A nanobody against the lipoprotein carrier LolA

The surface this nanobody covers on LolA, the outer membrane lipoprotein carrier protein of Gammaproteobacteria, is built mostly from strands, with helices and loops supplying the rest. Many of its side chains are hydrophobic, with polar and charged ones among them. Every structure and binding outcome described here is computed rather than measured.

Target sequence: MNRYLLFFLLLLSSASYAELTFKQLDNVSEAPEQLSGHFTQEKYLSALDTSLISTGLFYYHQGQMLQWKTLKPIQNELVMTPSAIINKQGDQELLRLDTNSNPIAGILSEIFFSALAAEWNNLAMYFELSGEINGKNWYAKLLPTDRTMAQVISLVELKGDTLLRELIFHEKSGDRTTIRFDRLNQ

Starting nanobody: QVQLVESGGGLVQAGGSLRLSCAASGFTFGIALMAWFRRAPGKEREFVAAIITSDGTTFYTDSVKGRFTISRDHAKNTVSLQMNSLRPEDTAVYYCAALDSGRGFFLYKFYWGQGTRVTVSA

The two are predicted to dock like this:
Amino acid sequence: MNRYLLFFLLLLSSASYAELTFKQLDNVSEAPEQLSGHFTQEKYLSALDTSLISTGLFYYHQGQMLQWKTLKPIQNELVMTPSAIINKQGDQELLRLDTNSNPIAGILSEIFFSALAAEWNNLAMYFELSGEINGKNWYAKLLPTDRTMAQVISLVELKGDTLLRELIFHEKSGDRTTIRFDRLNQ
Amino acid sequence: QVQLVESGGGLVQAGGSLRLSCAASGFTFGIALMAWFRRAPGKEREFVAAIITSDGTTFYTDSVKGRFTISRDHAKNTVSLQMNSLRPEDTAVYYCAALDSGRGFFLYKFYWGQGTRVTVSA
């Protein structure tokens, strides 16, 4: 009796990895109408075995845009929309990467807008998902299934609580981009 | 349109010197880093030297430290590689590279020149 109950309780306490689904990510994620904060970006260059660090501010408006203002070391402003990634200087558009004609720009836009809007199923077209949820904290791995993306990106890792907190882009080249957010305001 | 144009390659005897130059144009928001890579016959392209635009920090592969000096003319958007005490193993096609900081949001992209040949004779 006690041995079978103890064995049964030990079986119930066995780590049962809940297979992470896009719907489960939706359920733990908030979808703020607006979000702003600070970012730190580390670009690891494998050929040089060194990293470039940049910092700045971002502003997100749901369904419209993500403004990405790098302040250090070189000032730069990007505006990401569902249709384009735009380099700006003040009100002037200096360069546009169309998401329809640039697959990498399209996928990057899709990752950010899907995560921030808590619409993770939009990524199912391009990625296979794995990971885990522990309370409000989650970890996701996105493996490219799209052939064009898989030639450039080997893996995307994401971490968050109710909000996205960290992204890591692993490139086929061995380069890596890590983005961390803090001081978030809604 | 982004362009990188190298010059200064040639034939030199071992122990000699060459100065390579690279002019960059068409970068709208700036260049995070400029670099030299080289490809020796039958080998993969390898890193030689780099300079970070914002603070002038330099990096060198071990085999060229103390012999090569990378420098940048900020006003002319050029990078130079002073190559002293050249050895036969420095024989390669030398490529200028620039890392575009403003175009590839998360995936910074290197742009490459066509290369300039350096031959070091024994």

Numbering runs sequentially along each chain, not by an antibody scheme. Each variant is made from the running best, initially the starting nanobody, and compared with it.

Problem: What does A to V at position 32, in the binder's CDR1, do?

Solution: Predicted binding is greatly improved, and this variant becomes the running best. Both side chains only graze target L52 and I74, so direct contacts do not explain the gain. Binder F105 changes partners and binder F59 reaches target L48, suggesting an indirect effect.

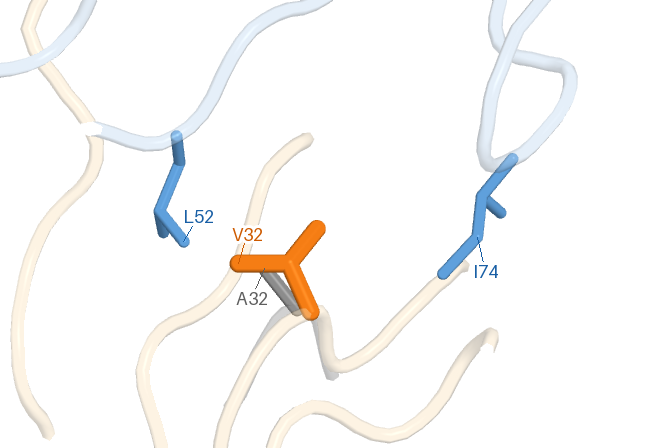
A to V at position 32 beside target L52 and I74, with the old side chain gray, the new one orange and target residues blue. Throughout, dashed lines are the polar contacts of just the one model drawn; the description keeps to bonds found in a majority of the models.

Problem: How does F to A at position 106, in CDR3, fare?

Solution: It reduces predicted binding. The ring lies against target W68, M80, F112 and I179, and the residue makes a backbone hydrogen bond to Q41. Alanine meets only target T177, probably leaving hydrophobic space unfilled.

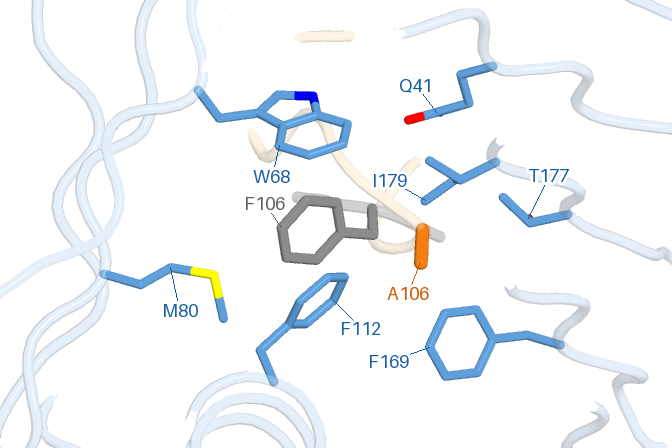
F to A at position 106, with target Q41, W68, M80, F112, T177 and I179.

Problem: What follows from F to S at position 29, in CDR1, together with Y to W at position 108, in CDR3?

Solution: Predicted binding is improved, and both mutations are carried forward. Serine gives up packing against target N87, L94 and L95. Tryptophan keeps target K43, adds packing with Q41, L52 and S54, and trades a hydrogen bond to target S54 for a backbone bond to K43. Its broader ring may help, but neither mutation is tested alone.

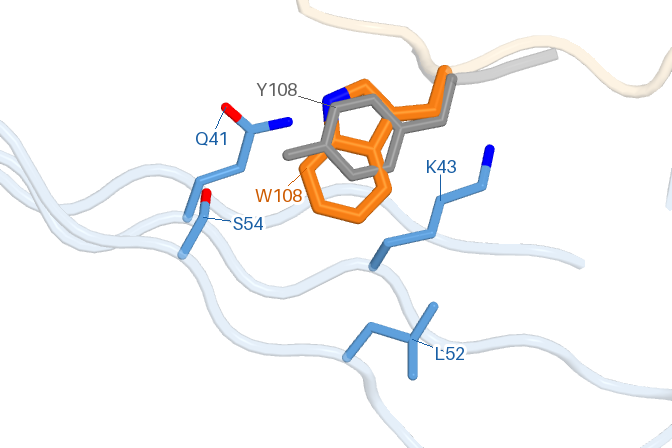
Y to W at position 108, with target Q41, K43, L52 and S54.

Problem: What if CDR3 takes L to F at position 99 and F to V at position 106?

Solution: Predicted binding is greatly reduced. F99 keeps target L45 and adds L52. V106 exchanges target F112 and I179 for L108 and T177, losing the backbone bond to Q41. A cost for shrinking position 106 would fit the alanine variant, though either mutation could be responsible.

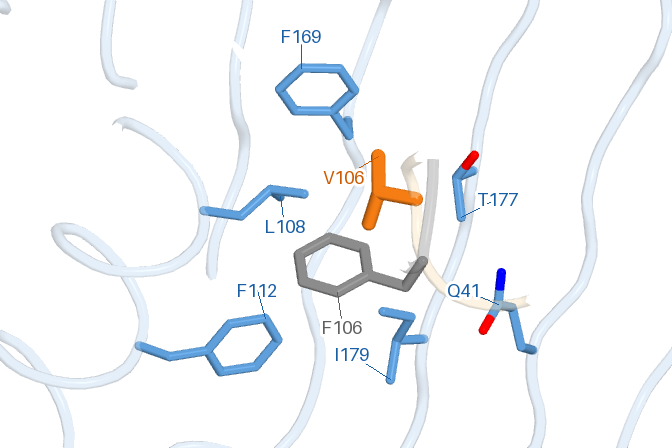
F to V at position 106, with target Q41, L108, F112, F169, T177 and I179.

Problem: Does L to I at position 33, in CDR1, matter?

Solution: Yes, predicted binding is reduced. Both isomers touch target L52, but binder F110 loses target L45. Branching nearer the backbone may disturb neighbouring packing.

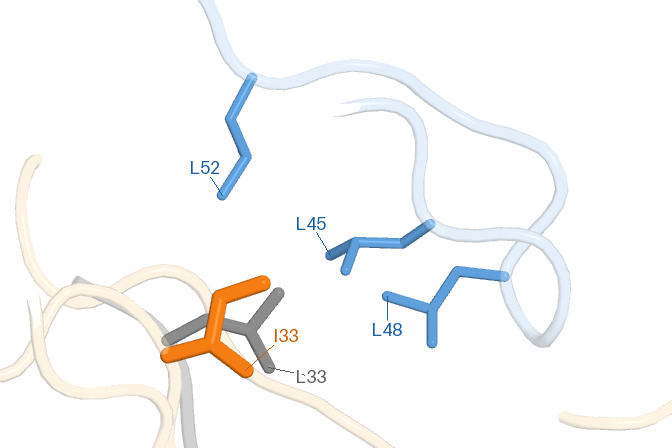
L to I at position 33, with target L45, L48 and L52.

Problem: What comes of F to L at position 59, in CDR2?

Solution: Predicted binding is essentially unchanged, so the running best stands. Leucine keeps target T50 and releases L48. Binder L33 picks up that contact, perhaps compensating.

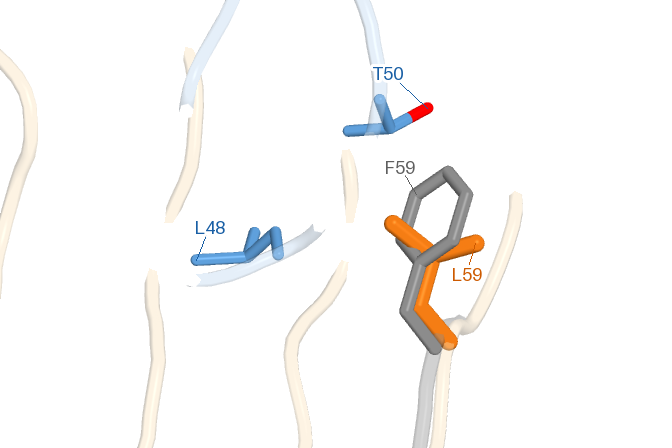
F to L at position 59, with target L48 and T50.

Problem: How about F to I at position 105, in CDR3?

Solution: This leaves predicted binding about the same, and phenylalanine stays. Both residues rest on target L78, M80 and I85, suggesting that this hydrophobic patch does not require an aromatic ring.

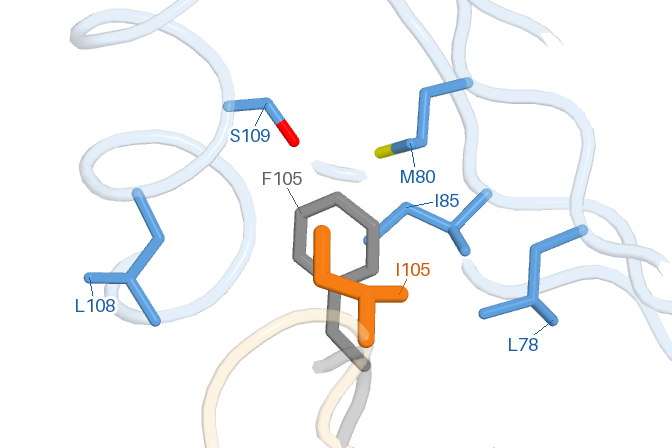
F to I at position 105, with target L78, M80 and I85.

Problem: What is the effect of F to W at position 110, in CDR3?

Solution: Predicted binding holds level, and the mutation is not kept. Tryptophan retains target L45 and adds a hydrogen bond to D175, which may merely replace bonds to water.

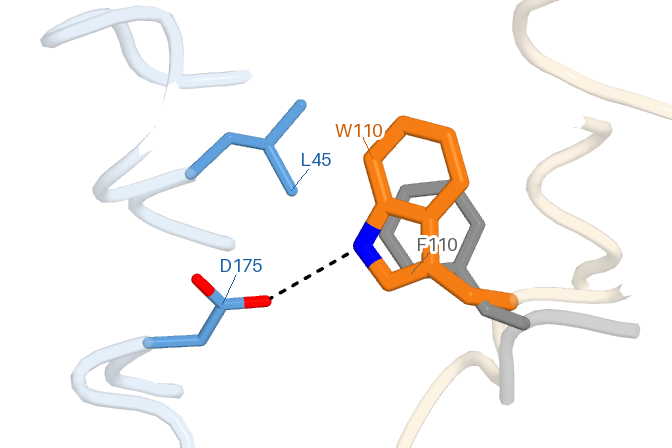
F to W at position 110, with target L45 and D175.

Problem: And F to W at position 105?

Solution: Again, predicted binding is about unchanged, and the running best stands. The larger ring keeps target L78 and I85 while swapping M80 for L108. The site appears to accept hydrophobic side chains of several sizes.

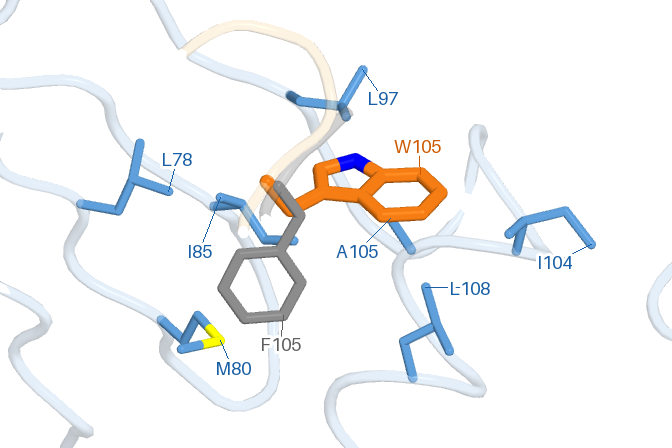
F to W at position 105, with target L78, M80, I85 and L108.

Problem: What happens with L to S at position 107, in CDR3?

Solution: Predicted binding is reduced. Leucine nestles among target L108, I153, F169 and T177, whereas serine hydrogen bonds to K43 and T177. Those bonds apparently cannot repay the lost hydrophobic packing.

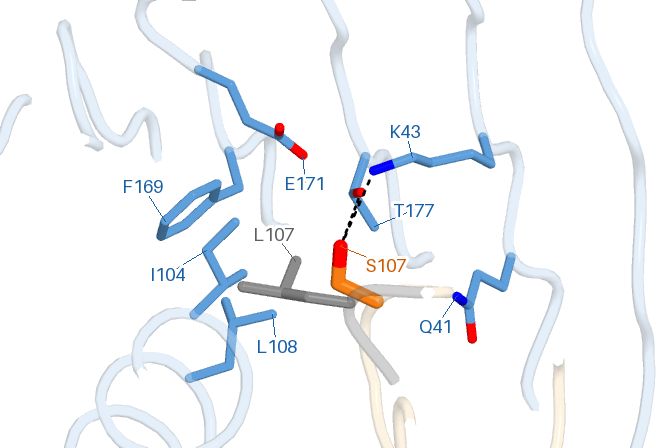
L to S at position 107, with target K43, L108, F169 and T177.

Problem: Where does A to S at position 50, in CDR2, lead?

Solution: To reduced predicted binding. Either residue only brushes target L48, but binder F59 loses its contact with that leucine. A hydroxyl may sit poorly in these nonpolar surroundings.

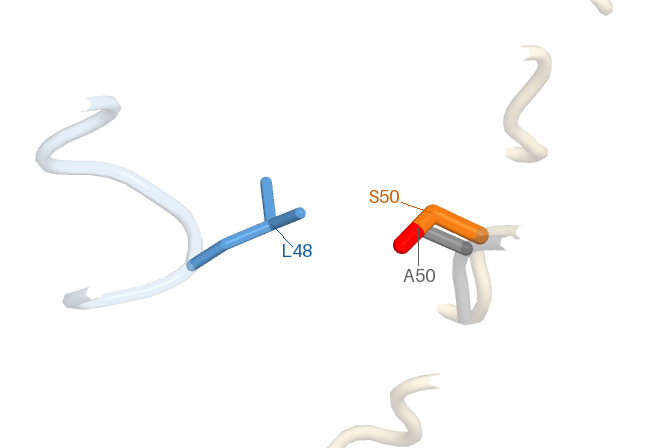
A to S at position 50, with target L48.

Problem: How does L to F at position 33 compare with the running best?

Solution: Predicted binding is sharply reduced. The ring reaches target L45 and L48 as well as L52, while binder L99 loses L45 and binder F59 loses L48. It seems to win its contacts by crowding out its neighbours.

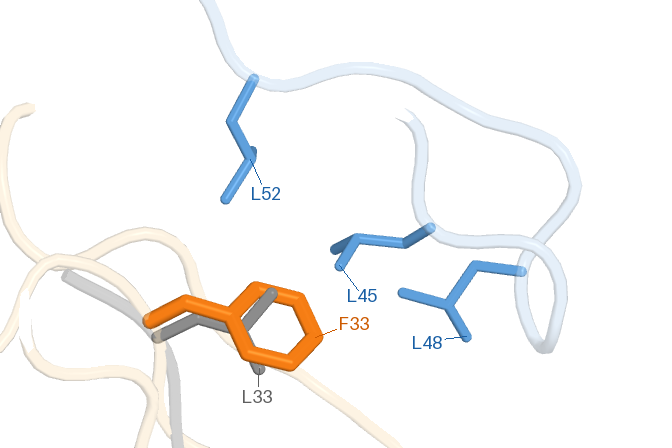
L to F at position 33, with target L45, L48 and L52.

Problem: What does G to S at position 102, in CDR3, do?

Solution: It improves predicted binding and joins the running best. Glycine only skims target N76, L78 and N87, while serine makes a backbone hydrogen bond to N87. Glycine makes that bond in the starting design, so serine may work by steadying the loop. Nearby, binder R103 gains target L97 and binder F105 gains I179, although binder F106 loses F112 and its bond to Q41.

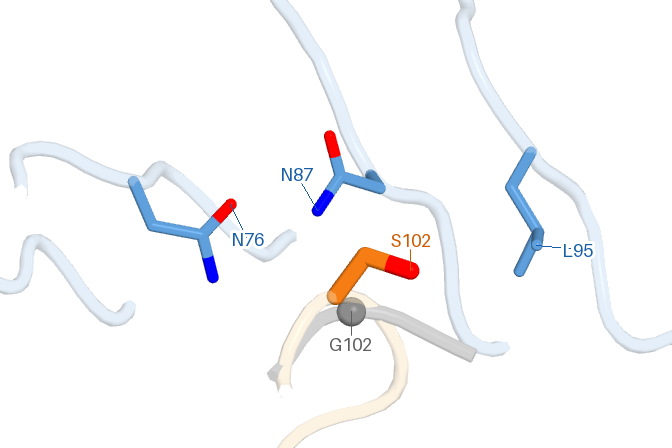
G to S at position 102, with target N76, N87 and L95.

Problem: What results from A to D at position 50 with F to Q at position 105?

Solution: Predicted binding is reduced, and the pose shifts. D50 meets target L48 and hydrogen bonds to T50. Q105 bonds to target Q41, S54, T70 and N76 but abandons L78, M80, L108, F112 and I179. Lost hydrophobic packing and a charge beside leucine are both plausible costs, inseparable here.

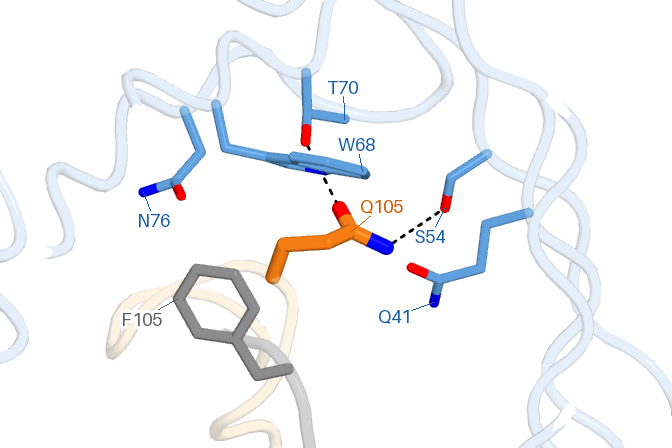
F to Q at position 105, with the old binder laid onto the new pose, beside target Q41, S54, W68, T70 and N76.

Problem: How does CDR3 respond to R to M at position 103 plus G to W at position 104?

Solution: The pair reduces predicted binding. Methionine keeps target L95 and L97 and adds I85 and N87. Tryptophan reaches target N102 and I104, whereas glycine only grazes L78. However, binder F105 loses target L108 and binder F106 loses M149, so the new contacts may come at the expense of the loop's fit.

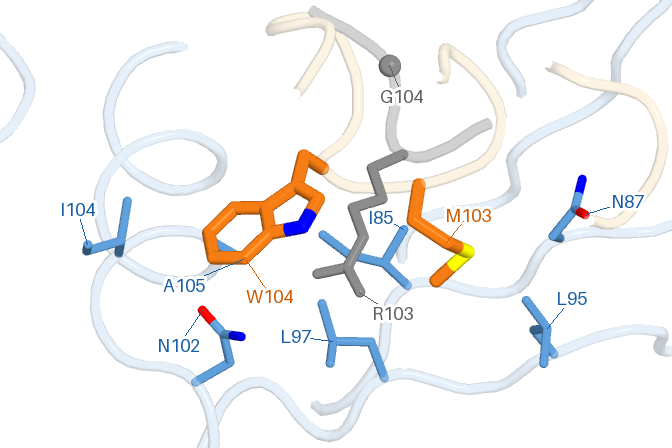
R to M at position 103 and G to W at position 104, with target I85, N87, L95, L97, N102 and I104.

Problem: What about R to F at position 103 with W to Y at position 108?

Solution: Predicted binding is roughly unchanged, and neither is kept. F103 adds target I85 and R96 to L95 and L97. Y108 keeps target K43, loses L52 and hydrogen bonds to Q41. The mutations may each be neutral, or they may cancel.

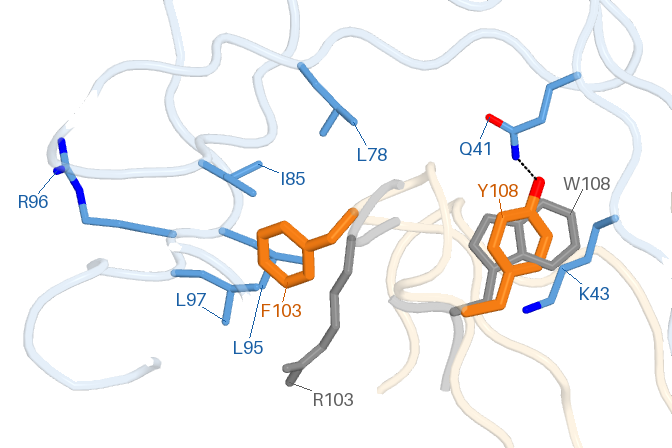
R to F at position 103 and W to Y at position 108, with target Q41, K43, I85, L95, R96 and L97.

Problem: What comes of S to V at position 54, in CDR2, with L to I at position 99?

Solution: Together they reduce predicted binding. Valine touches target P73 as serine does, but isoleucine nearly leaves target L45, and binder S102 loses its bond to N87. Either loss could matter, and neither mutation can be singled out.

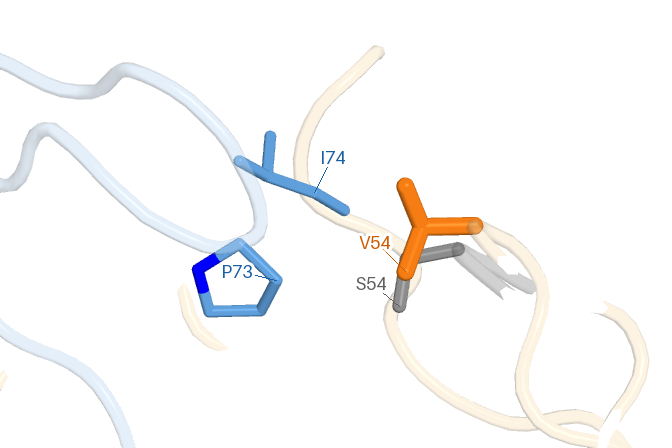
S to V at position 54, with target P73 and I74.

Problem: Does T to F at position 53, in CDR2, make a difference?

Solution: Predicted binding is about unchanged, so threonine stays. It scarcely reaches target I74, and phenylalanine finds no steady partner, which probably explains the tolerance.

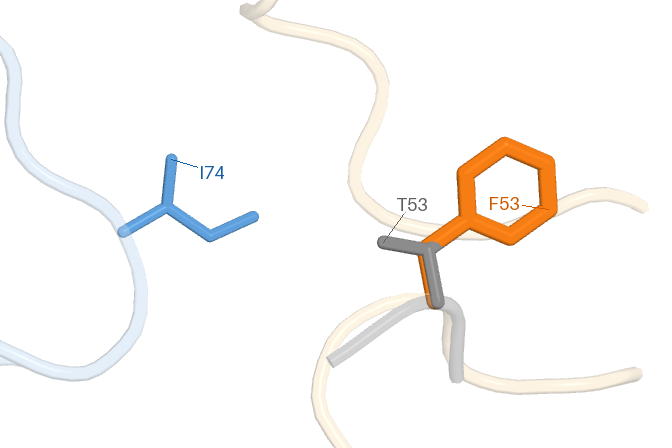
T to F at position 53, with target I74.

The best design overall carries F to S at position 29, A to V at position 32, G to S at position 102 and Y to W at position 108. Its predicted binding is greatly improved over the start, and its interface is modelled with confidence.

Final nanobody: QVQLVESGGGLVQAGGSLRLSCAASGFTSGIVLMAWFRRAPGKEREFVAAIITSDGTTFYTDSVKGRFTISRDHAKNTVSLQMNSLRPEDTAVYYCAALDSSRGFFLWKFYWGQGTRVTVSA

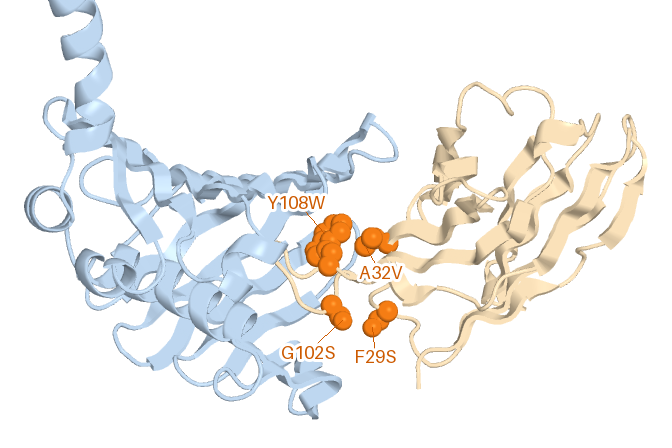
The final complex, with the target pale blue, the binder pale orange and side chains that differ from the start as orange spheres.

The predictions favor a binder whose CDR3 presses hydrophobic side chains against LolA's strands and helices. Binder F105 covers target W68, L78, M80 and F112, and isoleucine or tryptophan does about as well there. Position 106 favors phenylalanine over alanine, ending among target I104, M149, V152 and F169, and position 107 favors leucine over serine. Binder S102 bonds to target N87, while binder W108 lies against K43 and L52.

Around target L45, L48 and L52, the favored binder residues are nonpolar and of modest size: valine at 32, leucine at 33 and 99, and alanine at 50. The predictions argue against reshaping or enlarging position 33, making position 50 polar, trading CDR3's hydrophobic packing for hydrogen bonds, and adding contacts that displace those of neighbouring residues.